The target is a bacteriocin immunity protein from Lactobacillales.

Target sequence: MAQLKWYAGGQERGKVAVDLLTQLISELKASDDDNKKGLADLVQSFINEIKQGICAVPLSLSRLNIEVSNYLTTNQIVLSEKESKLFKEVAGLSQIRYGY

Starting binder: DEDEEDEWENADYDLDEELDRLKRAHNKLKRLVKRQGLSEDSDVVWNYRQQKRDMKRLVKIVERIKKKQ

Structure prediction before any mutation:
């Protein structure tokens, strides 16, 4: 498995994030919950942002974490175990330090 | 650590504006967590606690970059 670094892997970190977020969207849509469909749309907007390279990936991921948390709280959504795991994996990407 | 600063300095976006967007979103989450009395076991509270640490770190990085300008 390739080693992840902020500087050396900014683009690589973005690719890992998009992969995880795509899996999260698939899980959210499988639930047939309208609130989770809206959450999937929010997550998709961040995928688009990351692919476009508009902002440094750590800033995009931090804002994603906050916006998703706001959405969950506002709509009283409880994530499944698999959805929660995927969300936490994405949140962990923003905490990986350069060089360790 | 210096490699991290180089990436941020070469960014093609407004660091102040993006940090401000992040601060506004964080303040909204803070109010929601306080008002609703959420369980310490919830995903939202867990993530809010991680976000506080991330926010402090990001603010310091942005301030350091601005001092170099």
């Amino acid at each position: 498995m390739a080693q992840l670094k902020w500087y050396a892997g900014g683009q690589e970190r973005g690719k890992v994030a998009v992969d995880l977020l795509t899996q999260l969207i698939s899980e959210l849509k499988a639930s047939d919950d309208d609130n989770k469909k809206g959450l999937a749309d929010l997550v998709q907007s961040f995928i688009n942002e990351i692919k476009q390279g508009i902002c440094a990936v750590p800033l995009s991921l931090s804002r994603l974490n906050i916006e998703v948390s706001n959405y969950l709280t506002t709509n009283q959504i409880v994530l499944s175990e698999k959805e929660s795991k995927l969300f936490k994996e994405v949140a962990g990407l923003s905490q990986i330090r350069y060089g360790y | 650590d210096e490699d991290e600063e180089d990436e941020w300095e070469n960014a093609d976006y407004d660091l102040d504006e993006e940090l401000d967007r992040l601060k506004r979103a964080h303040n909204k989450l803070k109010r929601l967590v306080k008002r609703q009395g959420l369980s310490e076991d919830s995903d939202v509270v867990w993530n809010y606690r991680q976000q506080k640490r991330d926010m402090k770190r990001l603010v310091k990085i942005v301030e350091r970059i601005k001092k170099k300008q």

Every structure and outcome here is a computer prediction, not an experimental measurement.

## Variant 1: Asp54Asn

Binder Asp54, in helix 3, hydrogen-bonds to target Ser94. Carrying Asp54Asn, the binder is predicted to bind more strongly than the starting design, and this becomes the parent sequence. Asn54 bonds to target Ser62 instead. An uncharged amide, able to donate as well as accept hydrogen bonds, probably suits this site better than a carboxylate.

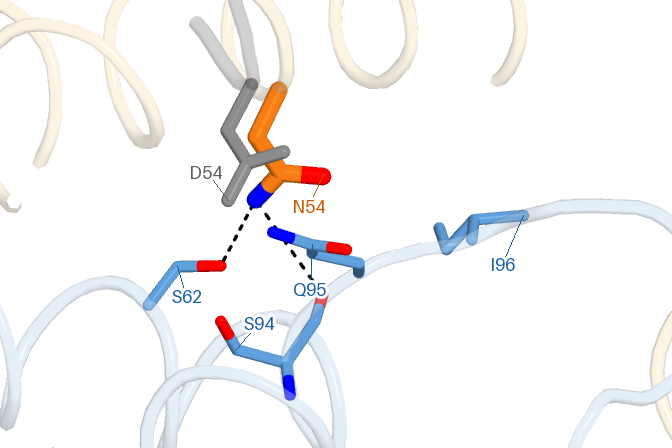
Asp54Asn near target Ser62 and Ser94, with the old side chain gray, the new one orange and target residues blue. In every panel, a dashed line is a polar contact in that particular model; some don't hold up in repeat predictions, and the text doesn't count them.

## Variant 2: Leu29Pro/Leu38Ala

Binder Leu29, in helix 2, rests against target Ile66, Ser69 and Asn70, with a backbone hydrogen bond to Asn70. Loop residue Leu38 grazes target Thr73. The prediction is reduced binding, so the parent stays. Pro29 keeps only Ile66, Ala38 makes no lasting contact, and the binder repositions. Proline, lacking a backbone NH, may distort the helix, although the mutations are not separated.

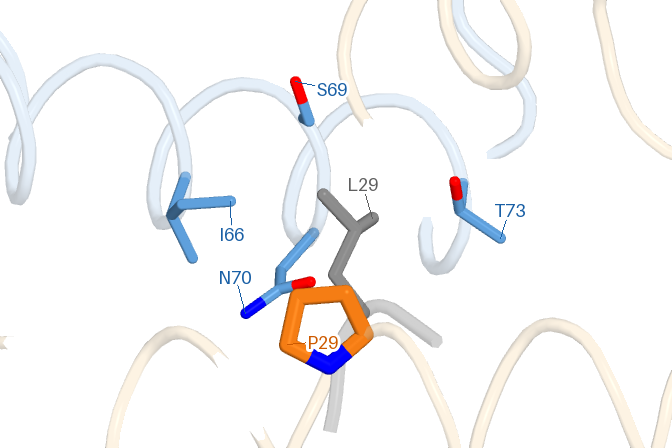
Leu29Pro beside target Ile66, Ser69 and Asn70.

## Variant 3: Glu4Gln

Binder Glu4, in helix 1, forms a salt bridge with target Arg13. With Glu4Gln, the binder is expected to bind much as before, and the parent is retained. Gln4 only brushes target Ala8 and Tyr100. New contacts from binder Glu7 and Asn54 may offset the lost bridge.

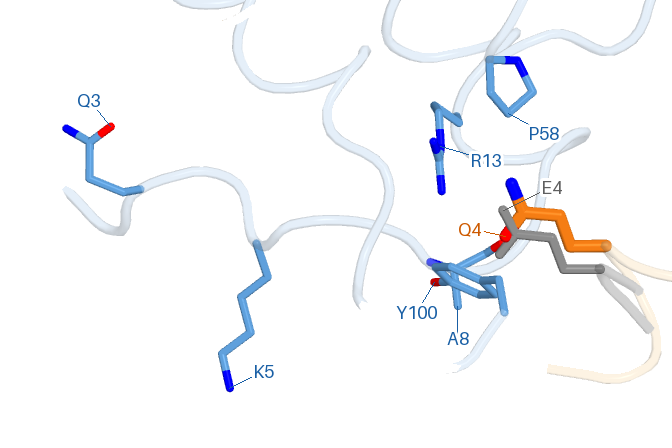
Glu4Gln with target Ala8, Arg13 and Tyr100.

## Variant 4: Asp1Asn

Binder Asp1, at the N-terminus, lightly touches target Lys5. Under Asp1Asn, predicted binding is essentially unaffected, and the mutation is dropped. Asn1 has no stable partner, suggesting that the original contact matters little.

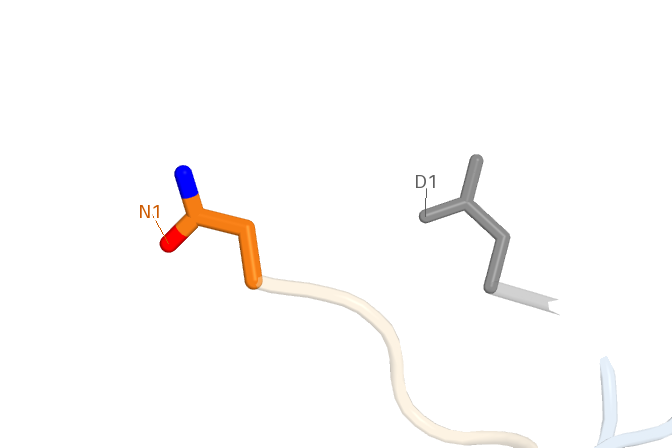
Asp1Asn, with the old binder overlaid on the new pose and no target residue close enough to draw.

## Variant 5: Glu4Ala/Glu7Leu

In helix 1, binder Glu4 pairs with target Arg13, and Glu7 hydrogen-bonds to the backbone of target Gly10. Set against the parent sequence, this variant is modelled as an equivalent binder and is not kept. Ala4 loses contact, while Leu7 lies against target Ala56 and Leu59. Hydrophobic contact may be replacing the polar interactions.

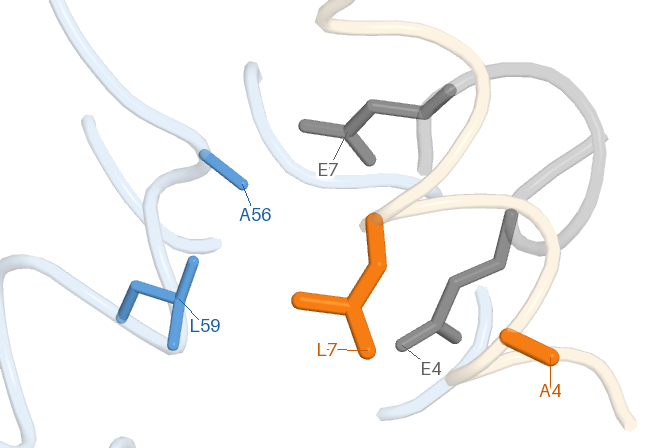
Glu4Ala/Glu7Leu near target Ala56 and Leu59, with the old binder overlaid on the new pose.

## Variant 6: Trp8Leu/Arg64His

Binder Trp8, in helix 1, covers a hydrophobic patch of target Ala56, Pro58, Leu59 and Ile96. Arg64, in helix 3, skims target Met1 and Gln3. Once both are replaced, the binder is predicted to bind about as before, so the parent stands. Leu8 reaches only Leu59 and His64 has no regular partner, but binder Glu7 now meets target Pro58. The full bulk of tryptophan seems dispensable.

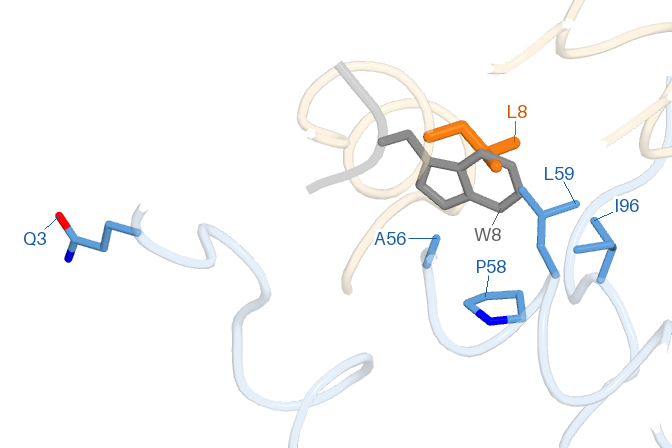
Trp8Leu beside target Ala56, Pro58, Leu59 and Ile96.

## Variant 7: Asp3Ile/Leu38Tyr

Binder Asp3, in helix 1, has no persistent target contact, and loop residue Leu38 only grazes target Thr73. Carrying these mutations, the binder is probably no different from the parent in predicted strength, and neither is kept. Neither Ile3 nor Tyr38 settles against the target, so their hydrophobic surface presumably goes unused.

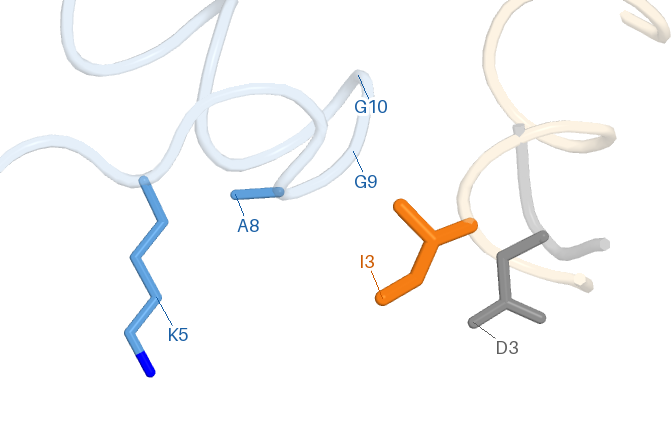
Asp3Ile near target Lys5, Ala8, Gly9 and Gly10.

## Variant 8: Leu32Lys/Asn54Arg

Binder Leu32, in helix 2, leans on target Asn70 and Thr73, while Asn54 bonds to target Ser62. The prediction is little change in binding, and the parent remains. The binder moves, and Lys32 hydrogen-bonds to target Thr74 and the Asn70 backbone. Arg54 bonds to the target's Ala91 backbone and lies along Gln95. These long side chains appear to exchange old contacts for others of similar worth.

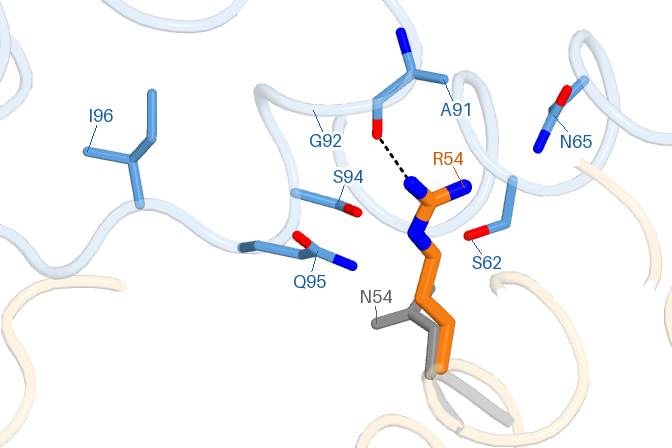
Asn54Arg among target Ser62, Ala91 and Gln95.

## Variant 9: Trp8Phe

Binder Trp8 sits on target Ala56, Pro58, Leu59 and Ile96. With Trp8Phe, the binder may well bind more avidly, according to the prediction, and this becomes the parent sequence. Phe8 keeps the whole patch, which leucine does not, and binder Glu4 gains hydrogen bonds to the backbone of target Arg97 and Tyr98. The compact ring plausibly lets helix 1 seat better while still covering the patch.

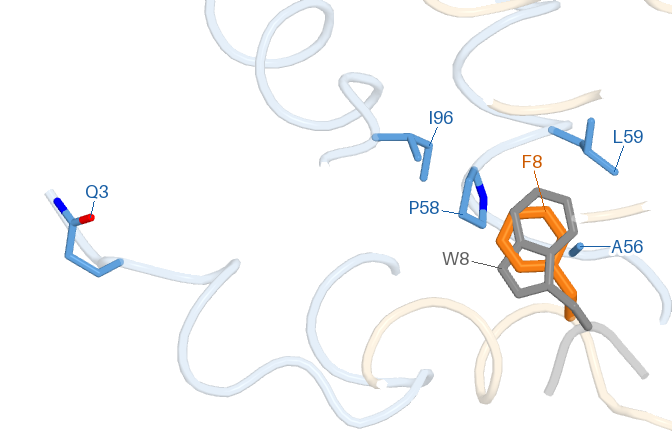
Trp8Phe against target Ala56, Pro58, Leu59 and Ile96.

## Variant 10: Asp1Ser/Asp3Pro

Binder Asp1 now brushes target Tyr98 and Tyr100, while Asp3 has no regular partner. Under Asp1Ser/Asp3Pro, predicted binding is better, and both mutations join the parent. Neither new residue holds a target contact, so contacts do not explain the gain. Proline is often comfortable in a helix's first turn, and the acidic terminus sheds charge, but neither effect is isolated.

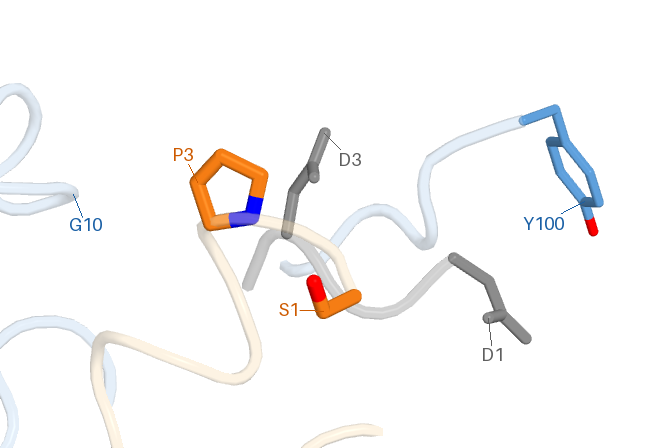
Asp1Ser/Asp3Pro with target Gly10 and Tyr100.

## Variant 11: Glu4Arg/Ile61Phe

Binder Glu4 now pairs with target Arg13, touches Ile96 and Arg97, and bonds to the backbone of Arg97 and Tyr98. Binder Ile61, in helix 3, contacts target Ile96 and Tyr98. Set against the parent sequence, this variant is predicted to be a far weaker binder and is discarded. Arg4 merely grazes target Gly9, Phe61 keeps the isoleucine's partners, and binder Phe8 loses target Ile96.

Repulsion from the target's arginines is a plausible cause, since neutral residues at position 4 are tolerated in an earlier parent. The bulkier Phe61 may also contribute.

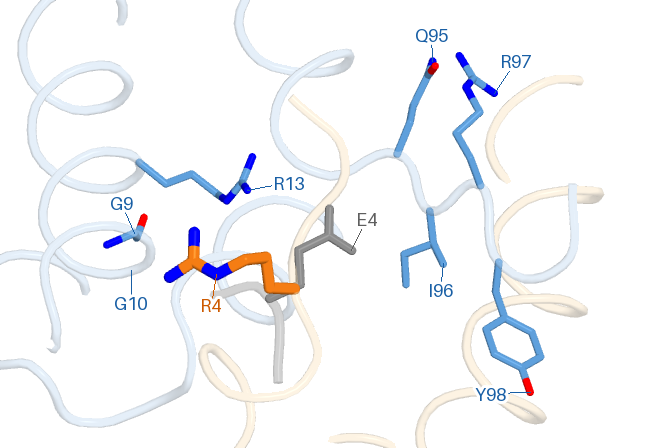
Glu4Arg near target Gly9, Arg13, Arg97 and Tyr98.

## Variant 12: Ile61Val

Binder Ile61 spans target Ile96 and Tyr98. Once it becomes valine, the binder is expected to bind more loosely, so Ile61 stays. Val61 reaches only Tyr98, and binder Glu18 loses its contacts with target Ala56 and Leu59. Valine, one carbon smaller, is probably too short to fill this site.

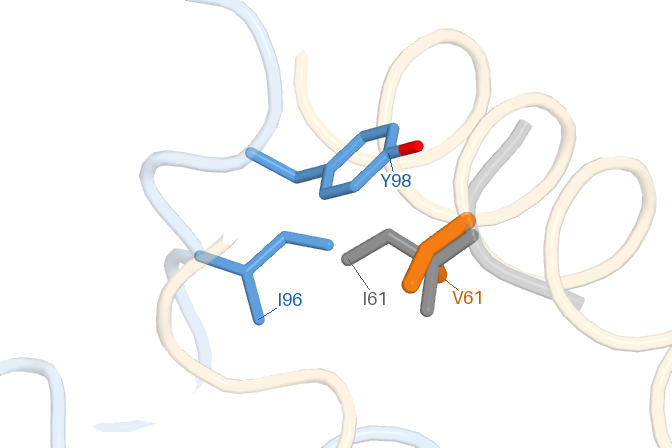
Ile61Val beside target Ile96 and Tyr98.

## Variant 13: Ala25Phe

Binder Ala25, in helix 2, sits against target Ile66. Carrying Ala25Phe, the binder is predicted to be weaker than the parent, and the mutation is rejected. Phe25 contacts target Arg63 and Glu67 instead, and binder Lys28 loses target Asn70. The ring likely cannot fit where the methyl group does and ends up among charged side chains.

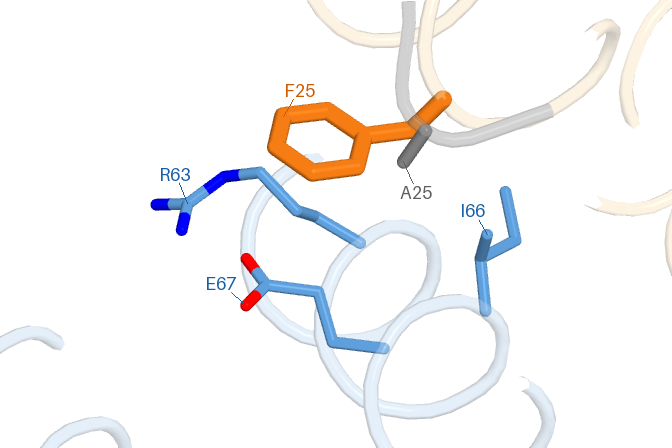
Ala25Phe with target Arg63, Ile66 and Glu67.

## Variant 14: His26Phe/Gln50Leu

Binder His26, in helix 2, contacts target Ile66, and Gln50, in helix 3, just reaches target Gln95. The prediction is enhanced binding, and the pair enters the parent sequence. Phe26 keeps Ile66, while Leu50 lies against target Ala91 and Gln95. Binder Asp43 gains target Phe87, and Val44 gains Ser69 and Leu72. Both mutations put nonpolar side chains against carbon-rich surface, a likely benefit, though neither can be credited alone.

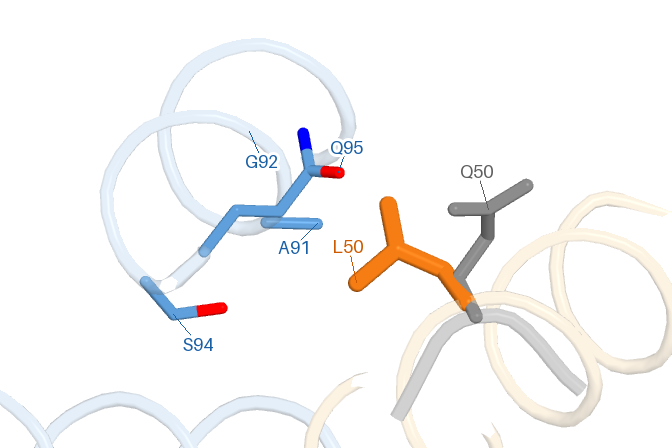
Gln50Leu beside target Ala91 and Gln95.

## Variant 15: Phe8Tyr

Binder Phe8 covers target Ala56, Pro58, Leu59 and Ile96. With Phe8Tyr, the binder is predicted to bind far less avidly, and Phe8 stays. The binder is displaced, leaving Tyr8 on target Cys55 and Ala56. Binder Glu4 loses its bridge to target Arg13, and binder Glu18 comes near the like-charged target Glu49. Since tryptophan is accommodated, size alone is an unlikely cause. More probably, a hydroxyl at the ring's tip is unwelcome in the nonpolar patch.

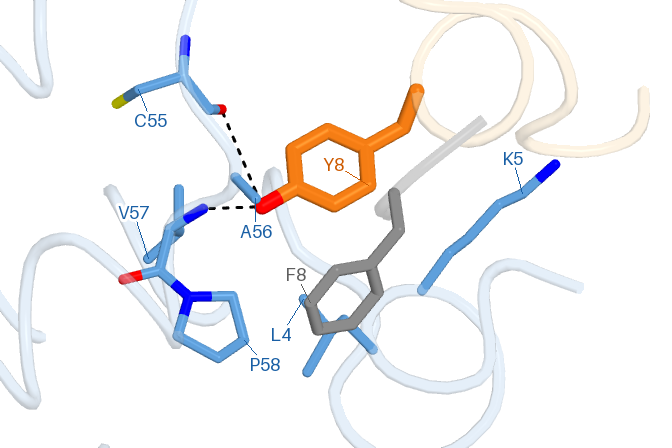
Phe8Tyr near target Cys55, Ala56 and Pro58, with the old binder overlaid on the new pose.

## Variant 16: Asp6Ser

Binder Asp6, in helix 1, skims target Ala8, Gly9 and Gly10. Under Asp6Ser, computed binding is about the same, so the parent is unchanged. Ser6 makes no lasting contact, suggesting that this position is peripheral.

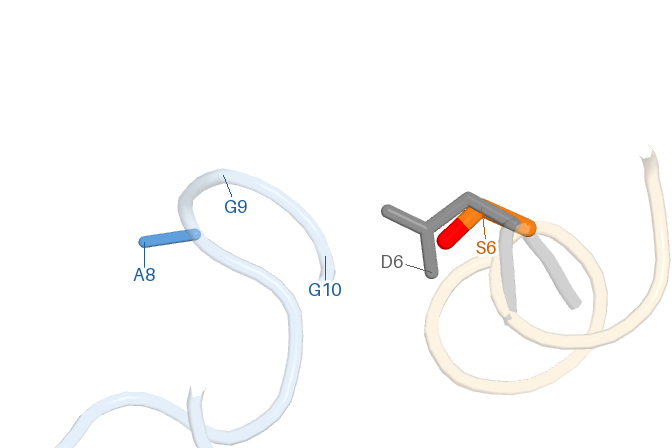
Asp6Ser near target Ala8, Gly9 and Gly10.

## The final design and what the target favors

The best design is variant 14, carrying Asp1Ser/Asp3Pro/Trp8Phe/His26Phe/Gln50Leu/Asp54Asn. Its modelled interface is confident, and its predicted binding is far better than the starting design's.

Final binder: SEPEEDEFENADYDLDEELDRLKRAFNKLKRLVKRQGLSEDSDVVWNYRLQKRNMKRLVKIVERIKKKQ

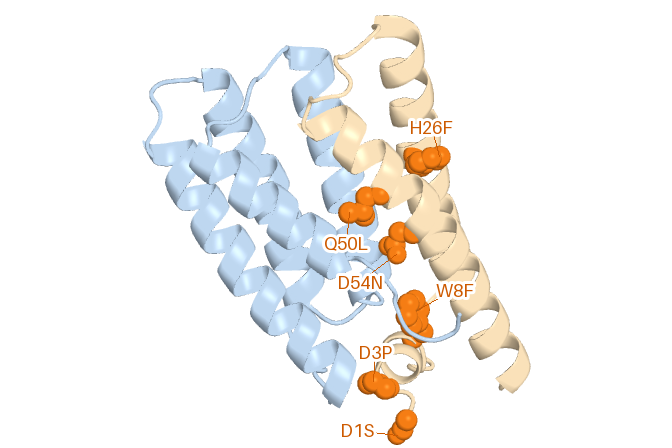
The final complex, with the target pale blue, the binder pale orange and side chains that differ from the start as orange spheres.

In binder helix 1, the predictions favor phenylalanine at position 8, covering target Ala56, Pro58, Leu59 and Ile96. Glu4 complements target Arg13 and the Arg97–Tyr98 backbone, although neutral replacements are tolerated before Phe8 is present.

Along helix 2, they favor a small residue at 25 and hydrophobic side chains at 26 and 29, all meeting target Ile66. In helix 3, they favor a neutral amide at 54 near target Ser62 and Ser94, and isoleucine over valine at 61. Leu50, against target Ala91 and Gln95, is supported jointly with Phe26. Binder Asp43 and Trp46 contact target Lys88 but are never varied. At the binder's N-terminus, Ser1 and Pro3 are favored together, without direct contact.

The predictions argue against tyrosine at binder position 8, a bulky ring at 25 and a shorter side chain at 61. On evidence from paired mutations only, they also discourage arginine at 4 and proline at 29.